The target is a ribosomal protein eL8/eL30/eS12/Gadd45 domain-containing protein from Ligilactobacillus pobuzihii, or possibly one domain of it: MRARKVITGTDTVLKQVRARQVVLVFVANNCAENTRKRFNDKCRSYDISLSQVYSEREISTAIGQKRSVIAVTDKGFGRKMLELLST

The starting binder is a nanobody of 126 residues: QVQLVESGGGLVQAGGSLRLSCAVSGRTSSNYLMGWFRQAPGKEREFVATINGSGRGTLYADSVKGRFTISRDTAKNMVFLQMNSLKIEDTALYYCAVGDSSHIPLGFLDGVYDYWGQGTQVTVSS

In silico complex, binder last:
Amino acid sequence: MRARKVITGTDTVLKQVRARQVVLVFVANNCAENTRKRFNDKCRSYDISLSQVYSEREISTAIGQKRSVIAVTDKGFGRKMLELLST
Amino acid sequence: QVQLVESGGGLVQAGGSLRLSCAVSGRTSSNYLMGWFRQAPGKEREFVATINGSGRGTLYADSVKGRFTISRDTAKNMVFLQMNSLKIEDTALYYCAVGDSSHIPLGFLDGVYDYWGQGTQVTVSS
Repeated sequence: MRARKVITGTDTVLKQVRARQVVLVFVANNCAENTRKRFNDKCRSYDISLSQVYSEREISTAIGQKRSVIAVTDKGFGRKMLELLST
Repeated sequence: QVQLVESGGGLVQAGGSLRLSCAVSGRTSSNYLMGWFRQAPGKEREFVATINGSGRGTLYADSVKGRFTISRDTAKNMVFLQMNSLKIEDTALYYCAVGDSSHIPLGFLDGVYDYWGQGTQVTVSS
């Protein structure tokens, strides 16, 4: 069975941010302003990293579903992704 | 248009080493992502490693970290997977893949890759 390292969807990701079950959140850089603001505020509040380097098209293509928000749950991949994003 | 040909697979004893090669031909961007995936009998295809266009950004599955090294030769349009300390669990069909995405952080997801090779078999015996 394929291990899922990613969860998707605005409400699902927000729930897992509050539960501190995610390491890194990607919010599409062309998403609605209220969605961007919600995730910026929540990720800051729960000390979760957030990135907006991808458009909705890029996120959707990567996961095979139309989504504007995804989150990484795997600590190892999440930590490495944060390193790659800072360089 | 883009074609990928893997080579270097074979039979090897546990603890041994193999080096896989993937030659990329056809039109593609100069800054493209290259990855290795594998599929064992009866299992789903899984991510092994990926490398970005510059060759400096890499990501590895936990199961191979420290034992496998991905590298590329930009001049020859090739990507390599050096596999050391091979285990029986590493037995699989290994696929090379390329994507035009400029962002490596999502490179563990197979949806990022546009073109796939047919695979090369690696068999690790006791």

The site combines a hydrophobic surface, including target Phe26, Tyr54, Ala62, Ile70, Phe77, Met81, Leu84 and Leu85, with charged residues such as target Arg2 and Lys80. The nanobody reaches it mainly through its CDR3 loop, helped by Leu59 in CDR2 and framework residues such as Phe47.

Numbering runs sequentially along each chain, without an antibody scheme, and residues belong to the binder unless marked as the target's. All structures and binding effects described here are computed, not measured.

## Variant 1

His103Pro + Phe108His changes two CDR3 residues. His103 rests against target Tyr54 and shares a backbone hydrogen bond with it, while Phe108 sits among target Lys5, Val6, Phe77 and Met81.

The pair is predicted to weaken binding greatly, so the starting design stays. No reliable bound structure emerges. Proline may distort the loop, and histidine may be too polar for its surroundings, but the effects cannot be separated.

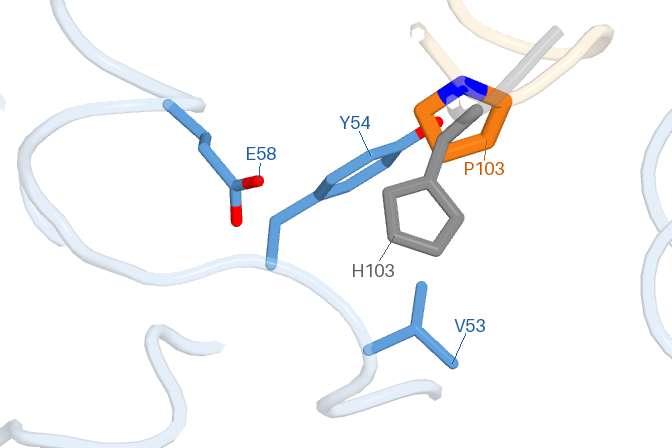
His103Pro, superimposed on the earlier design's pose, is shown with the old side chain gray, the new one orange, and target Val53, Tyr54 and Glu58 blue. Here and below, any dashes link polar atoms that lie close in one sampled model; some don't hold up in repeat predictions, and the text doesn't count them.

## Variant 2

Ser102Arg + His103Leu + Ile104Phe rewrites a stretch of CDR3. Ser102 has no lasting contact, His103 lies against target Tyr54, and Ile104 touches target Leu84.

These edits are predicted to strengthen binding and are carried forward. Arg102 forms a salt bridge with target Glu58, a hydrogen bond to the backbone of target Val53 and a backbone hydrogen bond with target Tyr54. Leu103 meets target Tyr54 and Glu58, and Phe104 still touches target Leu84, although Leu106 loses target Ile70. The new polar contacts plausibly help, but no edit is tested alone.

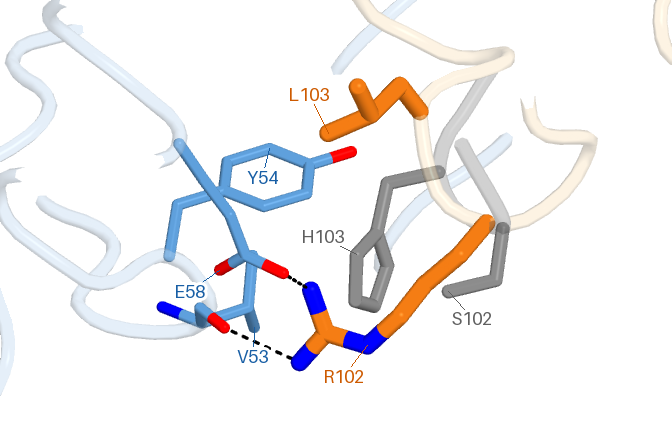
Ser102Arg and His103Leu appear beside target Val53, Tyr54 and Glu58.

## Variant 3

Leu106Thr replaces a CDR3 side chain nestled against target Phe26, Tyr54 and Ala62.

This single edit is predicted to weaken binding sharply and is discarded. The nanobody can no longer be placed with confidence. Threonine is shorter, branches near the backbone and carries a hydroxyl, so it probably fills this hydrophobic pocket poorly.

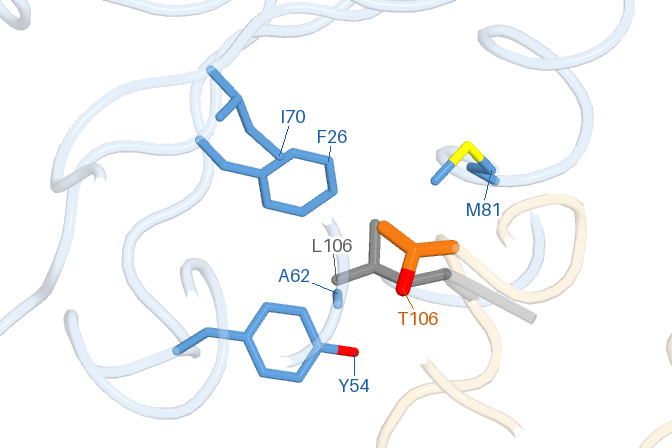
Leu106Thr is drawn among target Phe26, Tyr54, Ala62, Ile70 and Met81.

## Variant 4

Thr58Val + Leu106Asn + Gly111Tyr alters the same pocket leucine and two peripheral residues. Thr58, in CDR2, grazes target Lys80, and Gly111, in CDR3, brushes target Thr61 and Ala62.

The combination is predicted to weaken binding greatly and is dropped. There is no dependable pose to inspect. A polar asparagine at 106 likely shares threonine's difficulty, though the other edits may contribute.

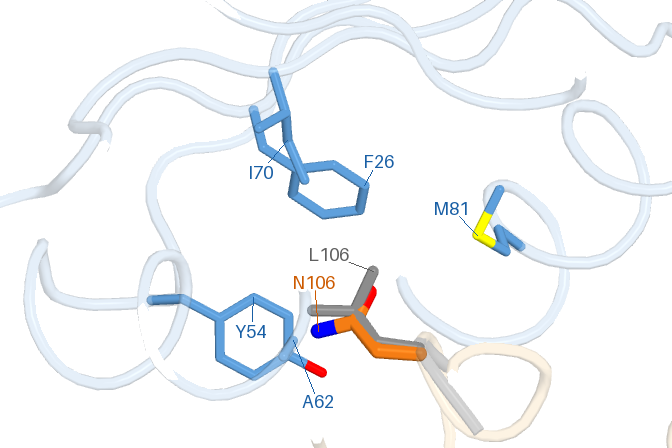
Leu106Asn is overlaid on the earlier design's pose, with target Phe26, Tyr54, Ala62, Ile70 and Met81.

## Variant 5

Pro105Leu exchanges a CDR3 proline that, in the best design so far, leans on target Leu85.

The edit is predicted to strengthen binding greatly and is kept. Leu105 reaches target Phe26, Tyr54, Leu84 and Leu85 and makes a backbone hydrogen bond with target Tyr54. Leu106 regains target Ile70, while Arg102 loses its bond to target Val53. Leucine probably helps by burying more hydrophobic surface, and it also supplies the backbone NH that proline lacks.

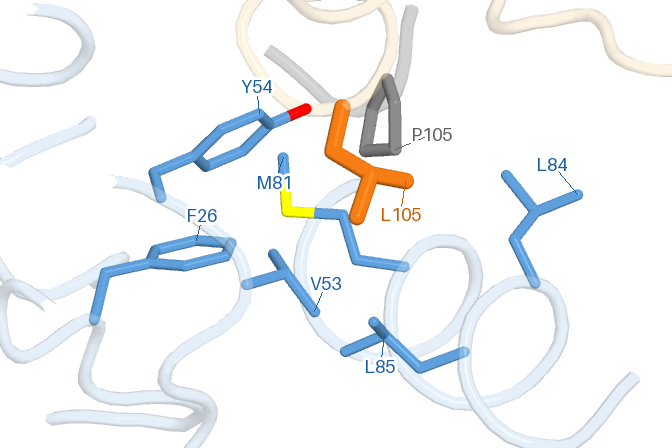
Pro105Leu is shown with target Phe26, Val53, Tyr54, Met81, Leu84 and Leu85.

## Variant 6

Leu106Ala + Phe108Met changes the leucine touching target Phe26, Tyr54, Ala62 and Ile70, and the ring touching target Val6, Phe77 and Met81.

Together they are predicted to weaken binding severely, and neither is retained. Ala106 only skims target Tyr54 and Ala62, whereas Met108 contacts target Lys5, Phe77 and Met81. An underfilled pocket at 106 is a likely cause, suggesting that size matters there as well as nonpolar character.

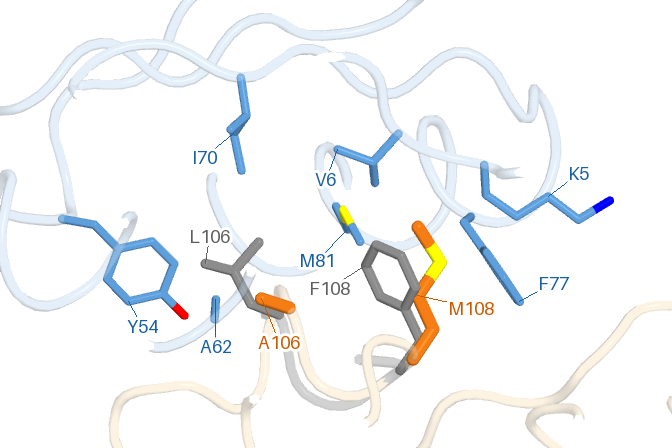
Leu106Ala and Phe108Met appear with target Lys5, Val6, Tyr54, Ala62, Ile70, Phe77 and Met81.

## Variant 7

Arg102Lys + Leu105Ala replaces residues that each share a backbone hydrogen bond with target Tyr54. Leu105 also presses against that ring and target Phe26, Leu84 and Leu85.

The variant is predicted to weaken binding and is set aside. The backbone bonds survive, and Lys102 forms a salt bridge with target Glu58, but Ala105 no longer reaches target Phe26 or Leu84. This suggests that leucine's bulk contributes beyond its backbone bond, although lysine may also carry a cost.

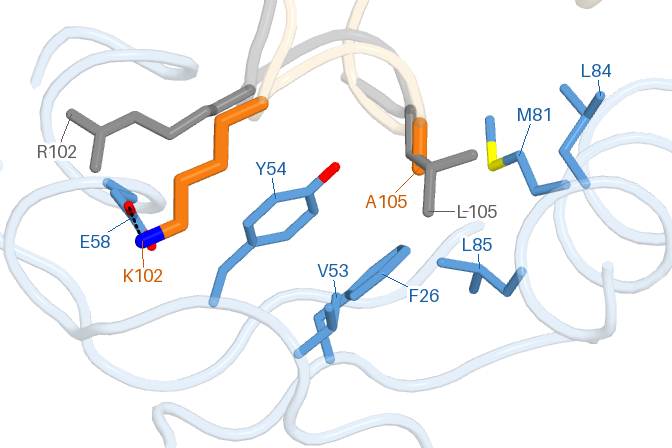
Arg102Lys and Leu105Ala are drawn near target Phe26, Tyr54, Glu58, Leu84 and Leu85.

## Variant 8

Phe104Leu + Val112Ala trims two CDR3 side chains, which rest on target Leu84 and Ala62, respectively.

The pair is predicted to strengthen binding and gives the best design so far. Leu104 keeps target Leu84, Ala112 only grazes target Ala62, and Leu106 loses target Ile70. Gly111 gains a hydrogen bond from its backbone to that of target Ala62. Smaller side chains may let this part of the loop settle closer to the target helix.

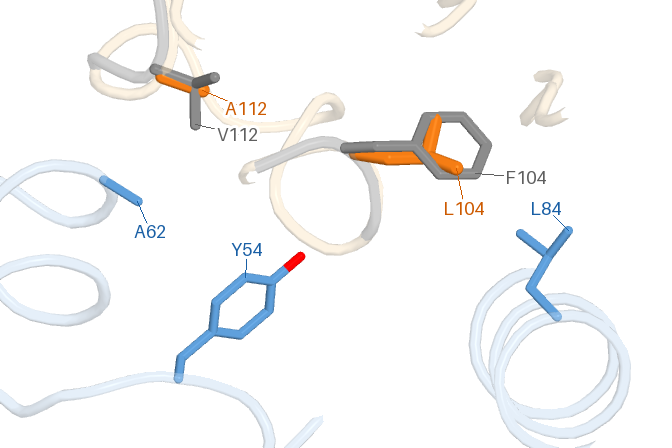
Phe104Leu and Val112Ala are shown with target Tyr54, Ala62 and Leu84.

## Variant 9

Leu59Trp + Arg102Ile + Leu103Ile spans CDR2 and CDR3. Leu59 lies on target Phe77 and Lys80. Arg102 has a backbone bond with target Tyr54 and a salt bridge with target Glu58, and Leu103 touches both.

This set is predicted to weaken binding greatly and is rejected. Its pose is uncertain. Isoleucine cannot form the salt bridge, and tryptophan may crowd the target helix, but the cause remains unresolved.

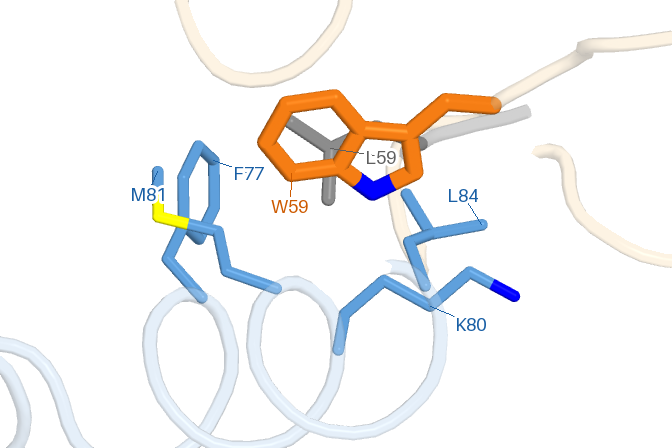
Leu59Trp appears beside target Phe77, Lys80, Met81 and Leu84.

## Variant 10

Phe108Glu puts an acidic side chain in place of the ring that contacts target Lys5, Phe77 and Met81.

The change is predicted to weaken binding sharply, so phenylalanine stays. The nanobody adopts a different pose, with Glu108 just brushing target Phe77. Burying a carboxylate is costly, and the nearby target Lys5 apparently cannot compensate for that or for the lost ring.

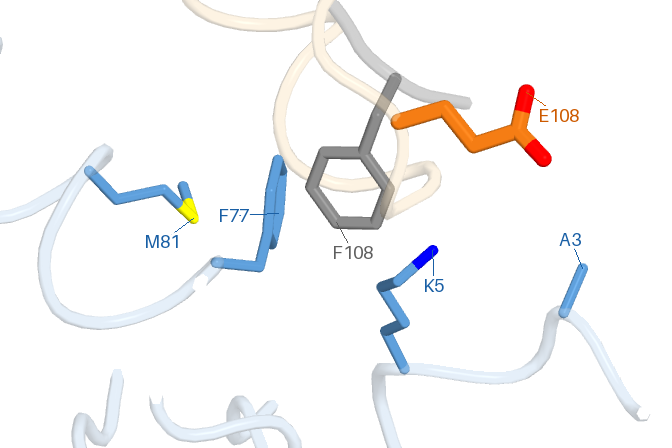
Phe108Glu is drawn with target Ala3, Lys5, Phe77 and Met81.

## Variant 11

Leu59Pro + Leu104Met + Gly111Ala affects separate parts of the interface. Leu59 contacts target Phe77 and Lys80, Leu104 contacts target Leu84, and Gly111 bonds to the backbone of target Ala62.

These edits are predicted to weaken binding greatly and are not kept. Pro59 touches target Lys80 and Met81, leaving target Phe77. Met104 trades its contact for a backbone bond with target Tyr54, Ala111 trades its bond for contact with target Ile63, and Phe108 loses target Met81. Poorer packing around target Phe77 may outweigh the gains elsewhere.

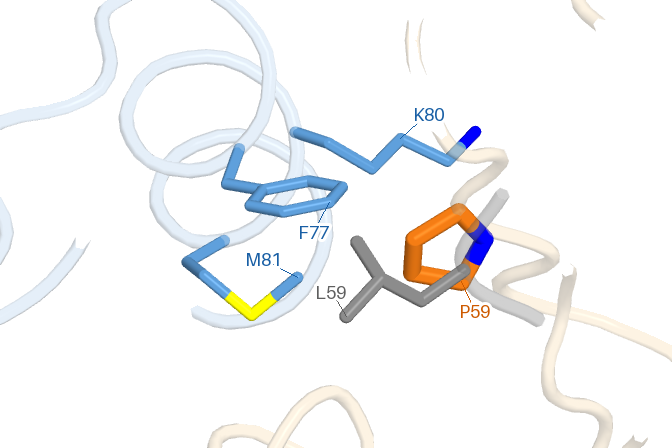
Leu59Pro is shown beside target Phe77, Lys80 and Met81.

## Variant 12

Asp114Pro changes a residue near the end of CDR3 that has no persistent contact with the target.

It is predicted to leave binding about the same and is not adopted here. Pro114 also lacks a stable contact. The backbone bond between Gly111 and target Ala62 disappears, which suggests that this bond is dispensable.

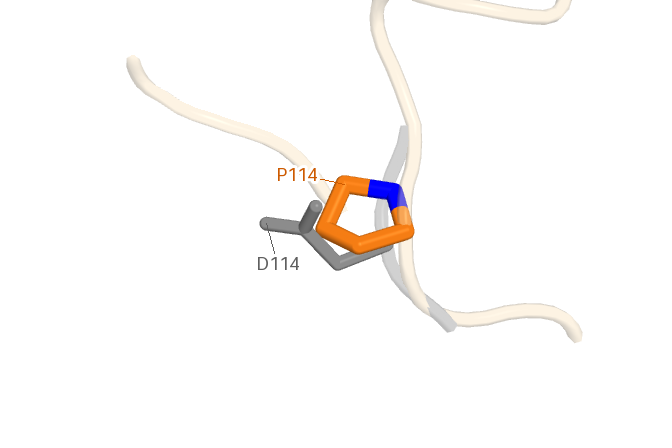
Asp114Pro is shown with no target residue close enough to draw.

## Variant 13

Leu103Phe enlarges the side chain lying against target Tyr54 and Glu58.

The edit is predicted to weaken binding, and leucine remains. Phe103 lies along target Glu58, Thr61 and Ala62 but gives up target Tyr54. The added helix contacts seem a poor exchange for leucine's fit, so a larger hydrophobic residue is not automatically better.

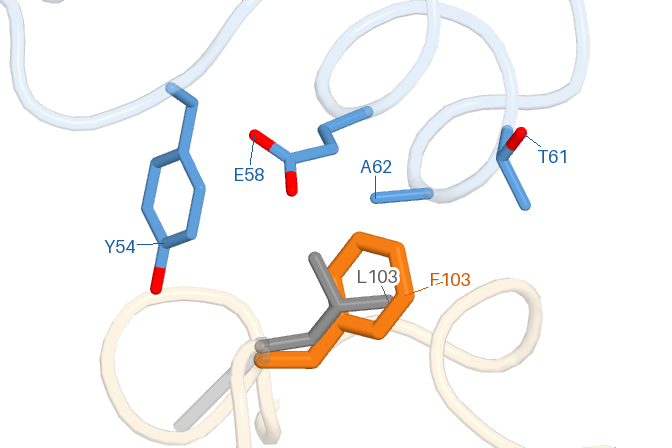
Leu103Phe appears with target Tyr54, Glu58, Thr61 and Ala62.

## Variant 14

Leu106Ile + Phe108Ile + Ala112Leu swaps nonpolar residues for other nonpolar ones. Leu106 contacts target Phe26, Tyr54 and Ala62, Phe108 contacts target Lys5, Phe77 and Met81, and Ala112 grazes target Ala62.

The combination is predicted to weaken binding severely and is discarded. No trustworthy pose results. Shape is a likely reason: isoleucine branches earlier than leucine and lacks phenylalanine's flat ring, while Leu112 needs more room than alanine.

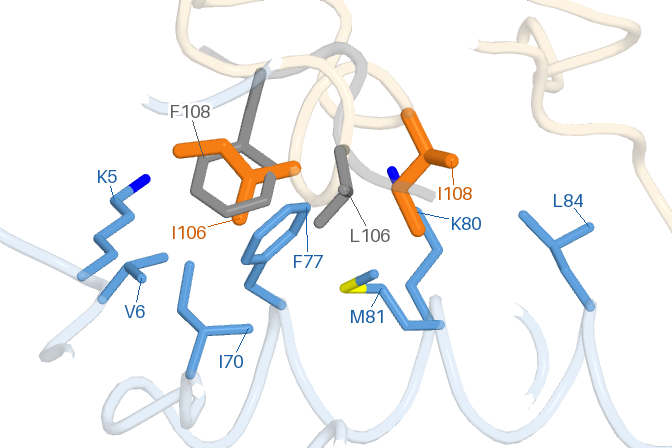
Leu106Ile and Phe108Ile are drawn among target Lys5, Val6, Ile70, Phe77 and Met81.

## Variant 15

Asp100Glu + Gly111Pro + Asp114Pro replaces two CDR3 aspartates without lasting contacts and the glycine bonded to the backbone of target Ala62.

The variant is predicted to strengthen binding and becomes the best design so far. Glu100 forms a salt bridge with target Arg57, though it also approaches the like charge of target Glu58. Pro111 fits against target Ala62, Ile63 and Gly64, while Pro114 still has no steady partner. Leu103, Leu106 and Leu109 gain target Thr61, Ile70 and Val6, respectively. Since Asp114Pro alone changes little, glutamate's longer reach or the packing and rigidity of Pro111 probably contributes.

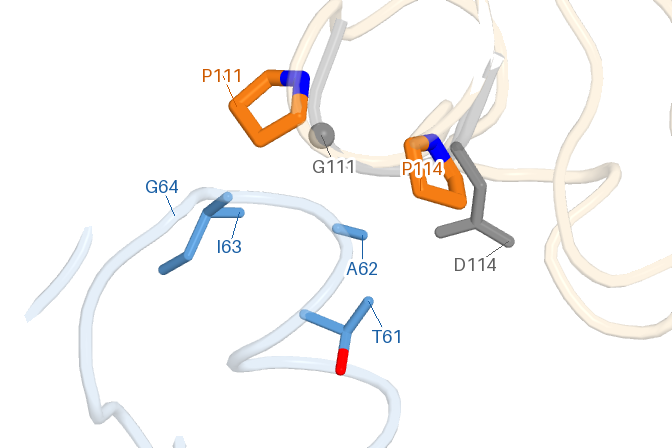
Gly111Pro and Asp114Pro are shown with target Thr61, Ala62, Ile63 and Gly64.

## Variant 16

Glu100Tyr + Leu103Gly + Leu105Lys changes the partner of target Arg57 and two leucines. Leu103 touches target Tyr54, Glu58 and Thr61, and Leu105 sits among target Phe26, Tyr54, Met81, Leu84 and Leu85.

Together the edits are predicted to weaken binding greatly, and all are dropped. The complex cannot be modelled reliably. Lysine would bring charge into a hydrophobic patch, glycine removes a side chain and tyrosine forfeits the salt bridge, so each could contribute.

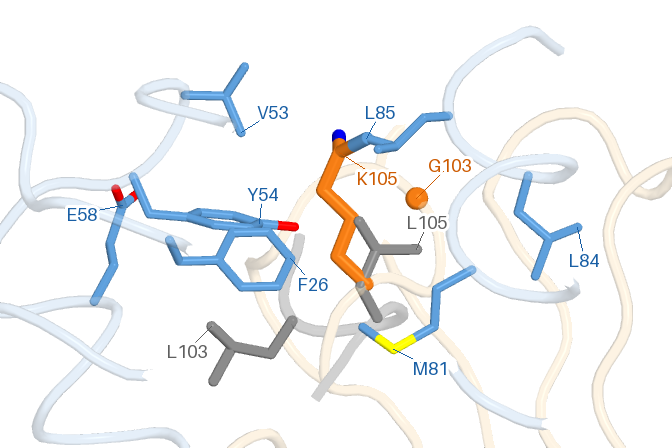
Leu103Gly and Leu105Lys appear near target Phe26, Tyr54, Glu58, Met81, Leu84 and Leu85.

## Variant 17

Arg102Tyr + Leu103Trp + Ala112Ile again alters CDR3. Arg102 hydrogen-bonds with target Val53 and Tyr54 and pairs with target Glu58. Leu103 contacts target Tyr54, Glu58 and Thr61, and Ala112 rests on target Ala62.

This set is predicted to weaken binding sharply and is rejected. Tyr102 keeps only the backbone bond with target Tyr54, and Glu100 loses target Arg57. Trp103 and Ile112 both touch target Ala62, which Leu106 no longer reaches. Lost salt bridges and crowding are plausible causes.

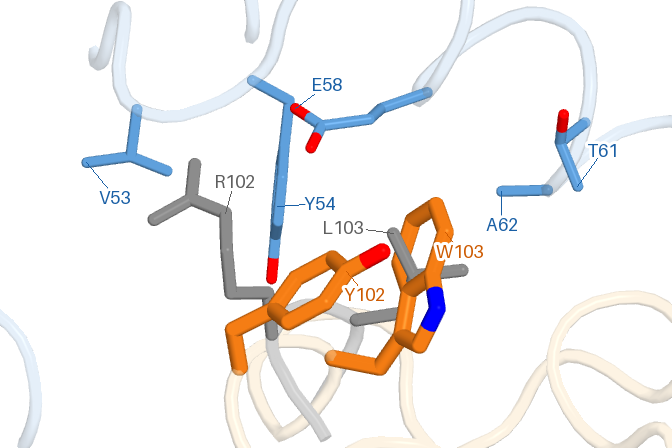
Arg102Tyr and Leu103Trp are drawn with target Val53, Tyr54, Glu58, Thr61 and Ala62.

## The final design

The best design overall is variant 15: QVQLVESGGGLVQAGGSLRLSCAVSGRTSSNYLMGWFRQAPGKEREFVATINGSGRGTLYADSVKGRFTISRDTAKNMVFLQMNSLKIEDTALYYCAVGESRLLLLGFLDPAYPYWGQGTQVTVSS

It accumulates the edits of variants 2, 5, 8 and 15. Relative to the start, Asp100Glu + Ser102Arg + His103Leu + Ile104Leu + Pro105Leu + Gly111Pro + Val112Ala + Asp114Pro is predicted to strengthen binding greatly, and the interface is modelled with confidence.

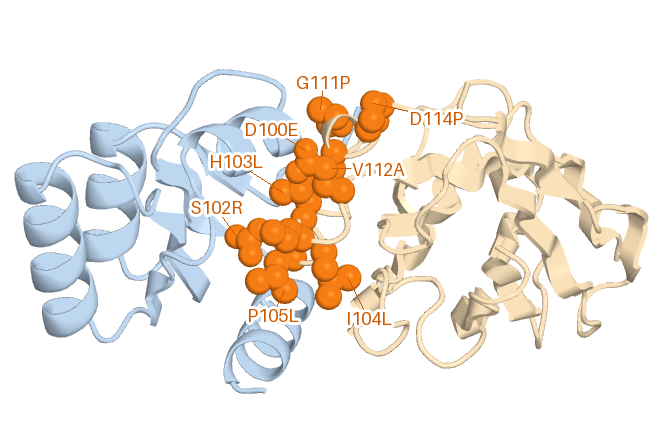
The whole final complex shows the target in pale blue, the binder in pale orange and the side chains that differ from the start as orange spheres.

## What this target wants

The predictions favor a hydrophobic CDR3 core of Leu105, Leu106 and Phe108. The leucines cover target Phe26 and Tyr54, with Leu105 extending to target Leu84 and Leu85, while Phe108 meets target Phe77 and Met81. Single edits support all three choices. Phe47 and Leu59 add contact with target Phe77.

Around this core, the predictions prefer leucine to phenylalanine at 103. On the less direct evidence of combined edits, they also favor Arg102 opposite target Glu58, Glu100 opposite target Arg57, leucine at 104, and compact Pro111 and Ala112 beside target Ala62.

They argue against polar, charged or undersized side chains in the core. Variants that replace Leu59 or Arg102, or enlarge Ala112, also fare worse, although those edits never occur alone.